Q: The target is PTS sugar transporter subunit IIB from a Bacillota bacterium: MYLILIQEECTLAIALIRIDDRLIHGQITTKWISHANANRIMIASDRVVNDKVRKSVVELTAPKNIKTEVVTVADAIEKLTGPLAGDSTRVFVITTGPDEVLALKEGGVKFEHFVIGNMGAMGKTDQATKVTKSVMLTDEDRADFKRLQELGVKCEIRVVPQDRPTDITRYL

The starting minibinder is: GEEYIDALFEAAKDNKMPDDSDLSEEEYKVMNEIHLRLKKEAIKAVEEEGLEEKYKDELEALN

Computed backbone of the complex, before any changes:
Amino acid sequence: MYLILIQEECTLAIALIRIDDRLIHGQITTKWISHANANRIMIASDRVVNDKVRKSVVELTAPKNIKTEVVTVADAIEKLTGPLAGDSTRVFVITTGPDEVLALKEGGVKFEHFVIGNMGAMGKTDQATKVTKSVMLTDEDRADFKRLQELGVKCEIRVVPQDRPTDITRYL
Amino acid sequence: GEEYIDALFEAAKDNKMPDDSDLSEEEYKVMNEIHLRLKKEAIKAVEEEGLEEKYKDELEALN
């Protein structure tokens, strides 16, 4: 009989995954950081990585006491599934859309739920359905959410932690 | 350029200190630091490009 092995895992622990196409903004982000007890922010989006203006503004909106990084989805997958040196992290992951969350899940990132704060229908307004004040869905968004549900992931609309969550399923 | 300045004013609007809030003392300090940093950077960016007249209304909204 083998002894129980103590496995020391060096991966980033995910505190929360949130879709917010406004990224870091105001007391909304601050309240979510506190709610999730996060000590690191990771913006996982190729769209943001490739936008120098948005990246520069993220650096100004990020709290100084929290490590904040903007990474591609591929880099996020590597960091969230691989070993990291030596600290106790609780990462608040922000994406701009469900396609990025789906890519994380399909890349092997382990999570069972995530939250939607803000989602606009960028450039496809006539193809979008308004779900709430802050969320519009295109057919492409619906397909991504349906796939996430097939993978066992729950998605809730919550602008602030105190909100009553709205299950996205009714709008798919 | 103006794209950056526009983005700074949008961020400043998104990060205004709330009039009525249930923020903890620590949360308030973090938000106030971000608020002031964005205000300073927006003013600096406008001044460095000599665009004070174009952004007069936005600058006044910062106080």
């Amino acid at each position: 009989m083998y002894l129980i092995l103590i496995q020391e895992e060096c991966t980033l622990a995910i505190a929360l995954i949130r879709i917010d196409d406004r990224l870091i903004h105001g007391q909304i982000t601050t309240k979510w950081i506190s709610h999730a007890n996060a000590n690191r922010i990771m913006i996982a989006s190729d769209r943001v990585v490739n936008d120098k203006v948005r990246k520069s503004v993220v650096e100004l909106t990020a709290p100084k006491n929290i490590k904040t990084e903007v990474v591609t989805v591929a880099d996020a997958i590597e960091k969230l599934t691989g070993p990291l040196a030596g600290d106790s992290t609780r990462v608040f992951v922000i994406t701009t859309g469900p396609d990025e969350v789906l890519a994380l899940k399909e890349g092997g990132v382990k999570f069972e739920h995530f939250v939607i704060g803000n989602m606009g229908a960028m450039g496809k307004t006539d193809q979008a359905t308004k779900v709430t004040k802050s969320v519009m869905l295109t057919d492409e968004d619906r397909a991504d959410f349906k796939r996430l549900q097939e993978l066992g992931v729950k998605c809730e609309i919550r602008v602030v932690p105190q909100d009553r969550p709205t299950d996205i399923t009714r709008y798919l | 350029g103006e794209e950056y300045i526009d983005a700074l004013f949008e961020a400043a609007k998104d990060n205004k200190m709330p009039d009525d809030s249930d923020l903890s003392e620590e949360e308030y300090k973090v938000m106030n630091e971000i608020h002031l940093r964005l205000k300073k950077e927006a003013i600096k960016a406008v001044e460095e490009e000599g665009l004070e007249e174009k952004y007069k209304d936005e600058l006044e909204a910062l106080n």

A: Every structure and binding effect described here is a computational prediction, not a measurement.

Q: The first trial makes E33D and I34L in the binder's second helix. E33 rests against target K64, and I34 against T61 and P63. Is the pair beneficial, detrimental or neutral?

A: Detrimental, in the prediction. D33 only grazes target K64, while L34 keeps T61 but loses P63. Shortening one side chain and reshaping the other probably loosens the fit along this target loop.

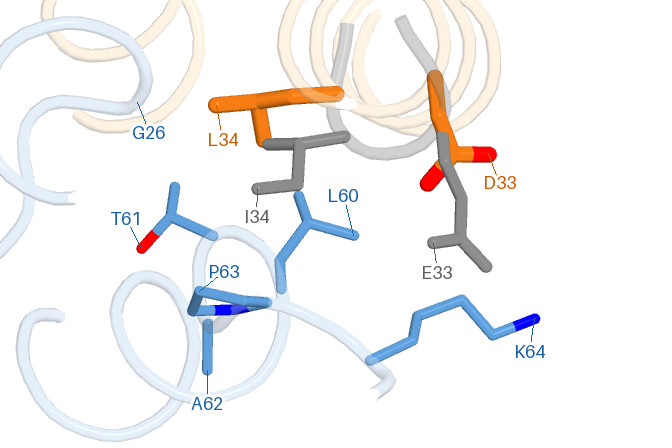
Binder replacements E33D and I34L, old side chains in gray and new in orange, with target residues including T61, P63 and K64 in blue. Each close-up shows one of several predicted models, with close polar atoms joined by dashes; a bond that most other predictions lack is treated as absent in the text.

Q: Binder Y4, in the first helix, brushes target V53, S56, V57 and L60. E27, in the second, contacts target T30 and hydrogen-bonds to S34. How do you rate Y4A with E27S?

A: Most likely very harmful to predicted binding. A4 just reaches target V53 and S27 just reaches T30, while binder D22 loses its salt bridge to K31. Both side chains may be too small, though their effects cannot be separated.

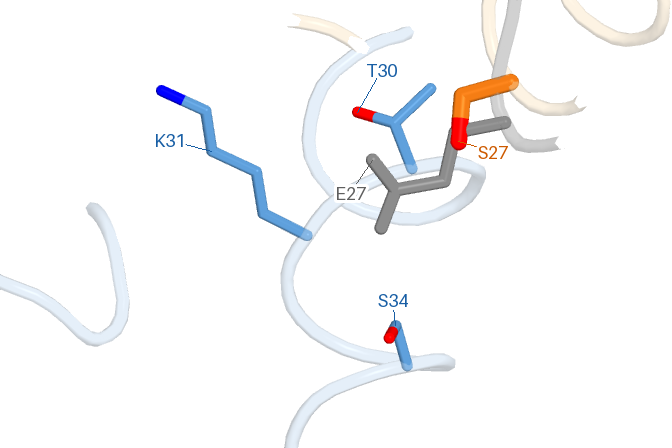
E27S with target T30, K31 and S34.

Q: Next come E33P and L38F in the second helix, where E33 meets target K64 and L38 lies against L60 and T61. Where does this variant rank?

A: Far below the starting design, with no reliable binding pose predicted. Proline may disrupt the helix, and phenylalanine may crowd the interface.

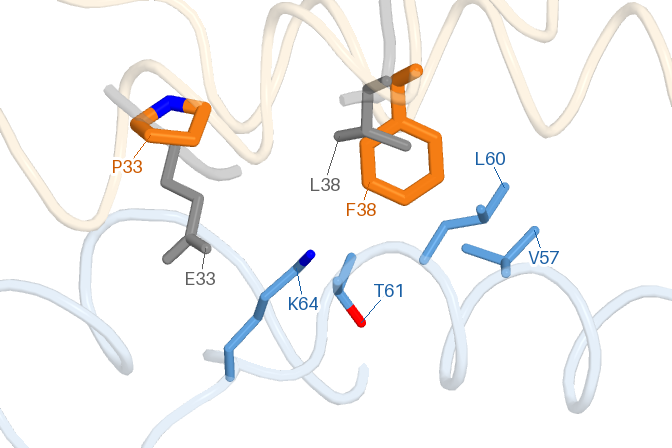
E33P and L38F with target V57, L60, T61 and K64.

Q: In the same helix, I34 contacts target T61 and P63, and E41 leans on L60. Which label fits I34K with E41D?

A: Strongly detrimental, by prediction. Again, no trustworthy pose emerges. Burying a lysine's charge could be costly, and aspartate may fall short of target L60.

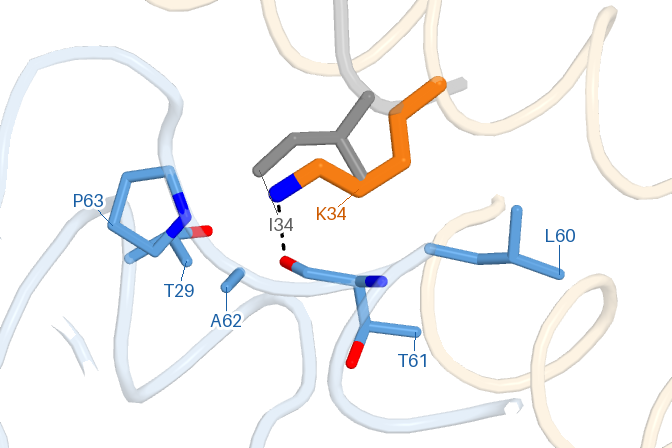
I34K with target T29, T61 and P63.

Q: Binder M31, also in the second helix, lies against target G26, Q27 and T30. What is your rating of M31Q?

A: Most likely neutral for predicted binding, so the starting design stays. Q31 keeps target T30 and hydrogen-bonds to T29, perhaps offsetting the lost packing.

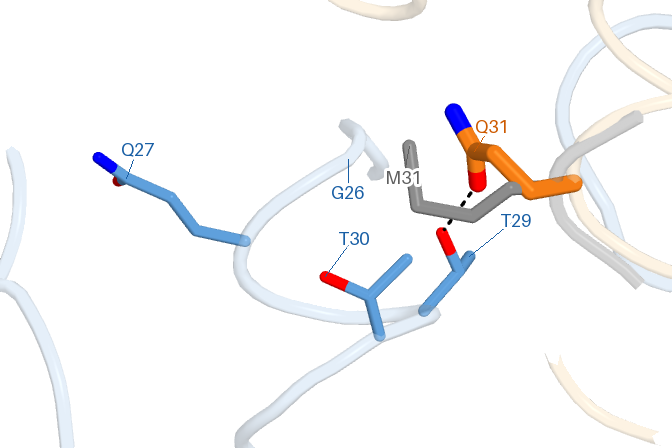
M31Q with target G26, Q27, T29 and T30.

Q: Binder L8, in the first helix, grazes target V57 and L60. P18, in the loop between the binder's helices, rests on target Q27. How does L8I with P18V rank?

A: Above the starting design in predicted binding, and both replacements carry forward. I8 only brushes target L60, and V18 has no lasting contact. Elsewhere, binder R37 gains a hydrogen bond to target E59's backbone, and binder L23 shifts from K31 to T30. The benefit may come indirectly, from how the binder settles.

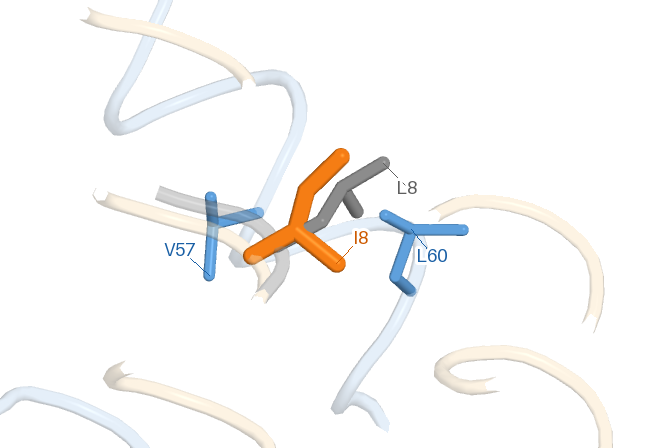
L8I with target V57 and L60.

Q: Binder N15, in the first helix, touches target H25 and hydrogen-bonds to G26's backbone. V30, in the second, skims target T29, P63 and N65. How would you label N15T with V30N?

A: Detrimental, as computed against the best design so far. T15 makes only glancing contact with target G26, as does N30 with N65, and binder D14 loses its backbone bond to G26. Weaker anchoring there may contribute.

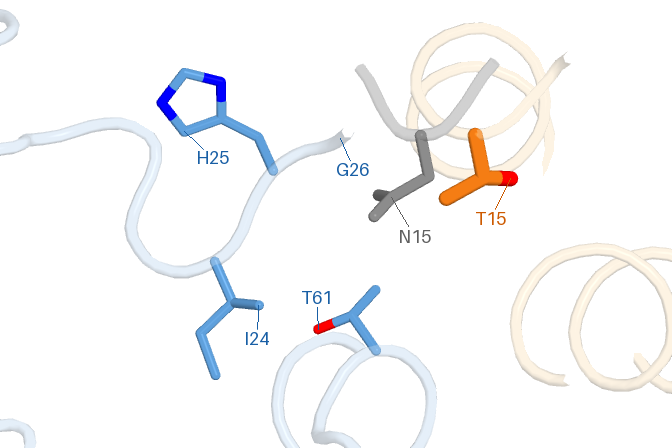
N15T with target I24, H25, G26 and T61.

Q: Binder R37, in the second helix, hydrogen-bonds to the backbones of target E59, L60 and A62 and lies against K64. How do you rate R37K?

A: Harmful, most likely, to modelled binding. K37 contacts target L60 but makes none of those bonds. Charge alone seems insufficient: arginine's broad guanidinium group can reach several backbone carbonyls at once.

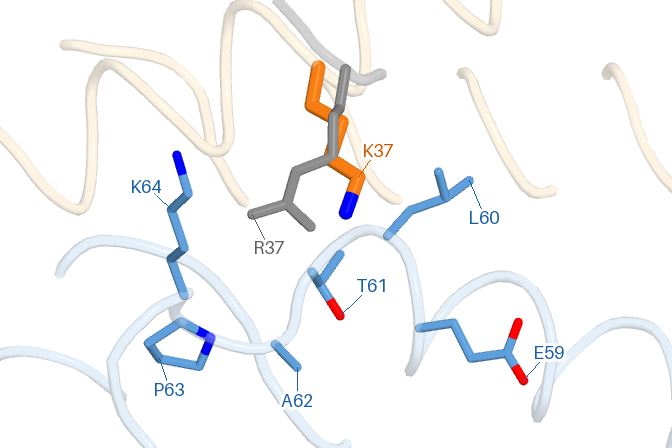
R37K with target E59, L60, A62 and K64.

Q: And where does R37M rank, replacing that same backbone-bonding arginine?

A: Far below the best design so far, in the prediction. M37 scarcely reaches target L60 and K64. Its side chain has neither charge nor hydrogen-bond donors, which may explain why it fares worse than lysine.

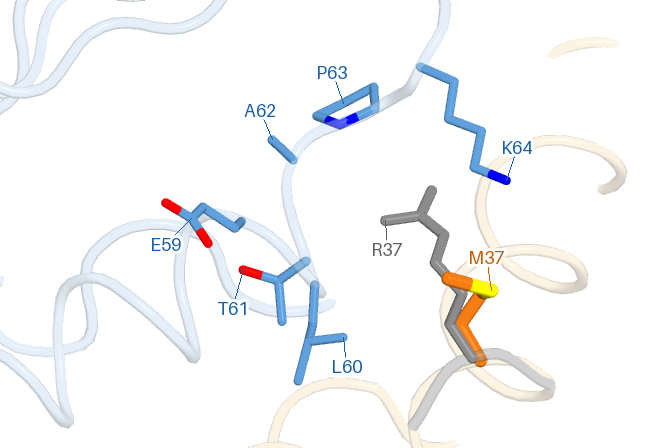
R37M with target E59, L60, A62 and K64.

Q: M17, in the binder's loop, has no persistent target contact. Is M17N beneficial, detrimental or neutral?

A: Beneficial, by prediction, and it is kept. N17's backbone hydrogen-bonds to target Q27. Binder V18 now rests on G26 and Q27, and binder Y4 on V57, although N15 loses its hold on target H25 and G26. Since the new bond uses the backbone, asparagine probably helps by favoring a different loop shape.

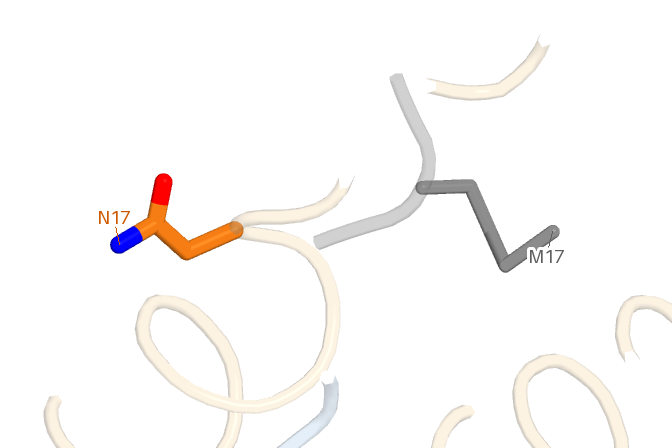
M17N, with the old binder laid onto the new pose and no target residue near enough to draw.

Q: In the first helix, Y4 now contacts target V57, and E10 forms a salt bridge with target R22. What rating do Y4R and E10W get together?

A: Most likely harmful to predicted binding. R4 hydrogen-bonds to target S56 instead, and W10 finds no steady partner. Losing the aromatic contact with hydrophobic V57 may matter, but this trial isolates neither replacement.

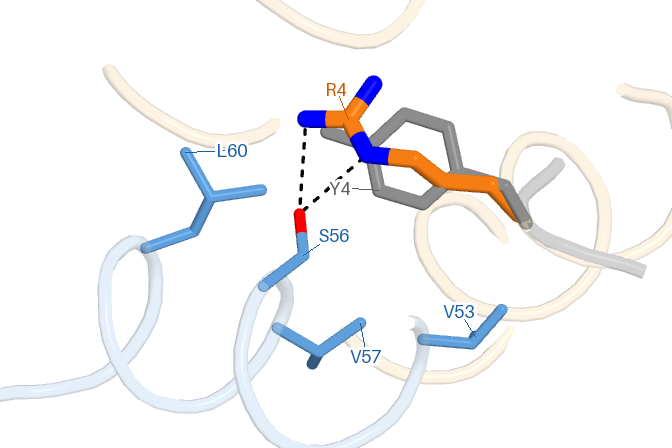
Y4R with target V53, S56, V57 and L60.

Q: Binder loop residue L23 touches target T30, and L38 in the second helix covers L60 and T61. How does L23V with L38A compare with the best design so far?

A: Its predicted binding falls far below. V23 loses steady contact, A38 hardly reaches target L60, and binder D14 and N17 lose their backbone bonds. The smaller side chains probably leave gaps that the leucines fill.

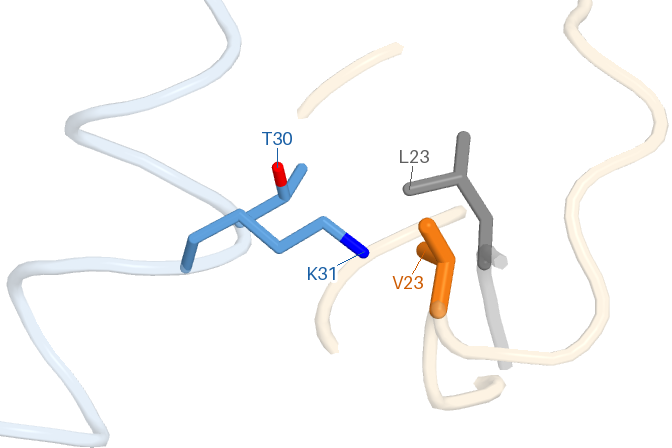
L23V with target T30 and K31.

Q: In the second helix, E27 now touches target T30 and forms a salt bridge with K31, while R37 bonds to the backbones of target L60 and A62. What label goes on E27T with R37W?

A: Strongly detrimental, with no dependable pose predicted. Losing arginine is a plausible cause, given the earlier replacements at 37, though E27T may contribute.

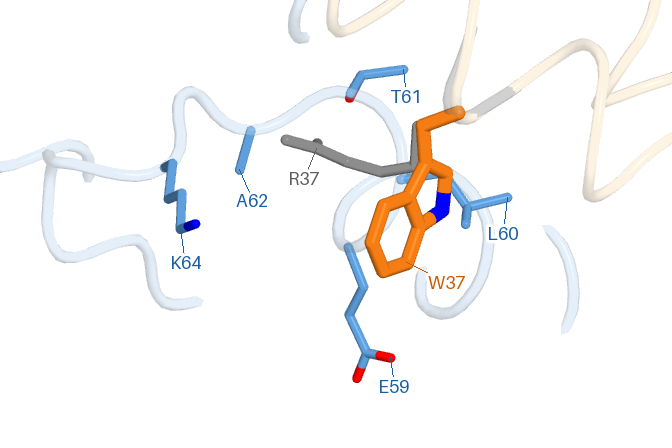
R37W, laid onto the earlier design's pose, with target E59, L60, A62 and K64.

Q: How do you rate E10V with E27Y? These binder glutamates pair with target R22 and K31, respectively.

A: Very harmful, most likely, to computed binding. V10 has no stable contact, and Y27 lies against target Q27 and T30. Both salt bridges disappear, as does binder N17's bond to Q27. The bulky tyrosine may displace the binder's loop.

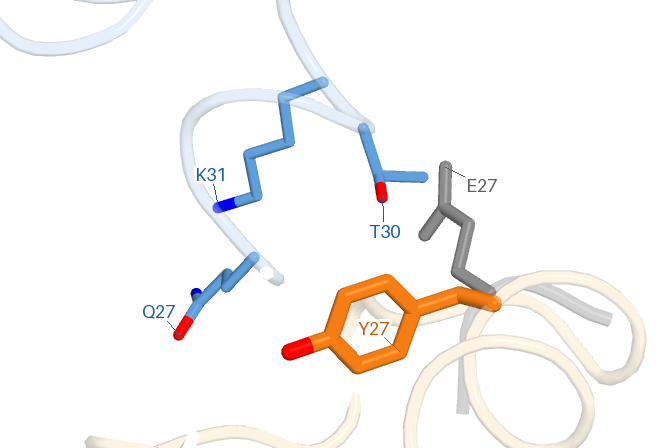
E27Y with target Q27, T30 and K31.

Q: Binder E3, in the first helix, touches target V53 and sits near the similarly charged D51. D22, in the binder's loop, hydrogen-bonds through its backbone to target K31. Where does E3R with D22E rank?

A: Above the best design so far in predicted binding, so both carry forward. R3 keeps target V53 and forms a salt bridge with D51, while E22 retains the backbone bond. Turning repulsion into attraction is a likely reason, although E3R is not tested alone.

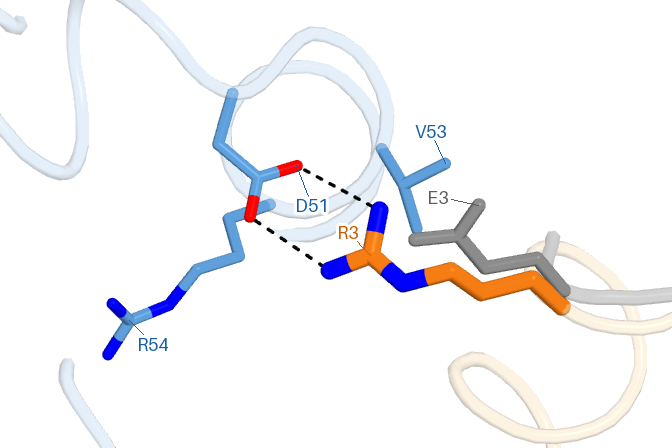
E3R with target D51, V53 and R54.

Q: In the binder's loop, N17 bonds to target Q27, and V18 rests on G26 and Q27. Which label suits N17H with V18R?

A: Strongly detrimental, as modelled. H17 merely brushes target Q27, R18 has no lasting contact, and binder D14 loses its backbone bond to G26. The larger side chains may keep the loop from lying close.

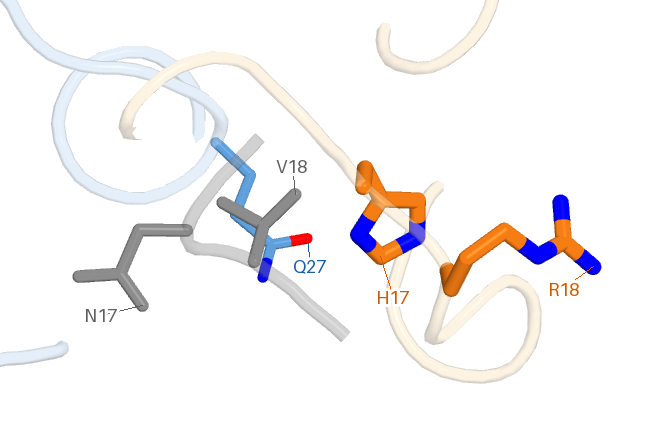
N17H and V18R with target Q27, the old binder laid onto the new pose.

Q: E10R reverses the charge of a first-helix residue that pairs with target R22. How do you rate it?

A: Most likely neutral for predicted binding, and E10 stays. R10 puts a positive charge near target R22, and binder Y4 loses contact with S56 and V57. The contacts do not explain this tolerance, but the salt bridge appears dispensable.

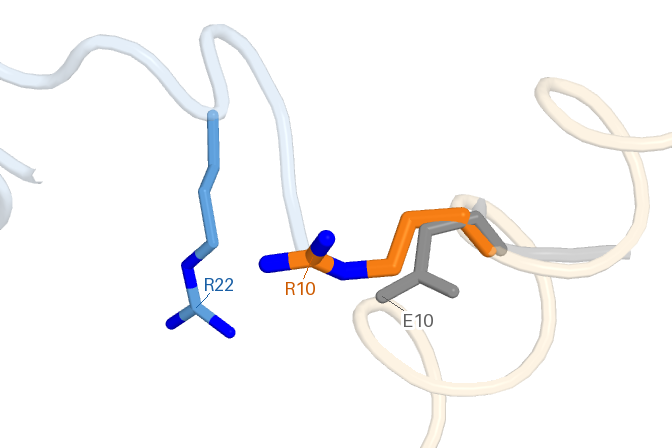
E10R with target R22.

Q: Binder D14, in the same helix, lies against target R22, forms a salt bridge with it, and shares a backbone hydrogen bond with G26. How does D14K rank?

A: Below the best design so far, by prediction. K14 keeps the packing and backbone bond but faces target R22 with a like charge, and binder N17 and E22 lose their backbone bonds. Charge may matter more here than at 10 because this position is closer to the binder's loop.

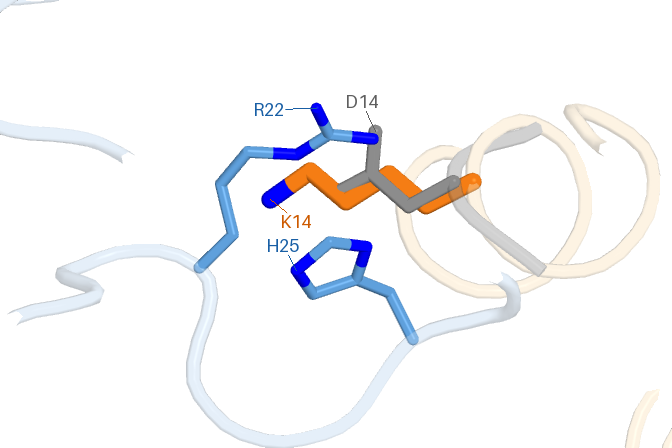
D14K with target R22 and H25.

Q: Which design is best overall?

A: The one carrying E3R, L8I, M17N, P18V and D22E. Its predicted binding is far better than the start's, and its interface is modelled with confidence: GERYIDAIFEAAKDNKNVDDSELSEEEYKVMNEIHLRLKKEAIKAVEEEGLEEKYKDELEALN

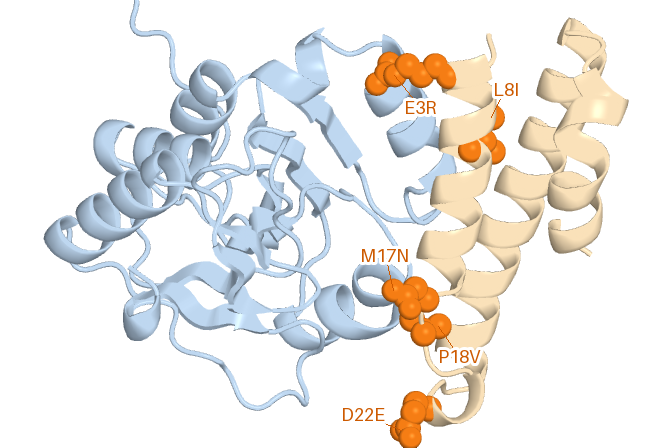
The final complex, with the target pale blue, the binder pale orange and side chains that differ from the start as orange spheres.

Q: What does this target want from a binder?

A: The clearest predicted preferences are arginine at binder position 37, bonding to the backbones of target L60 and A62, aspartate at 14 facing target R22, and asparagine at 17, where the loop meets target Q27.

Paired replacements give less certain guidance. They favor a positive side chain at 3 near target D51, tyrosine at 4 over target V53 and V57, and glutamate at 27 beside target K31. They also favor well-fitted hydrophobic residues: valine at 18 on target G26 and Q27, leucine at 23 on T30, isoleucine at 34 on T29 and T61, and leucine at 38 on L60 and T61.

The predictions tolerate arginine at binder position 10 and glutamine at 31. They disfavor replacing R37 or reversing the charge at 14, along with combinations that shrink the packing residues, enlarge 17 and 18, or put proline at 33 or lysine at 34.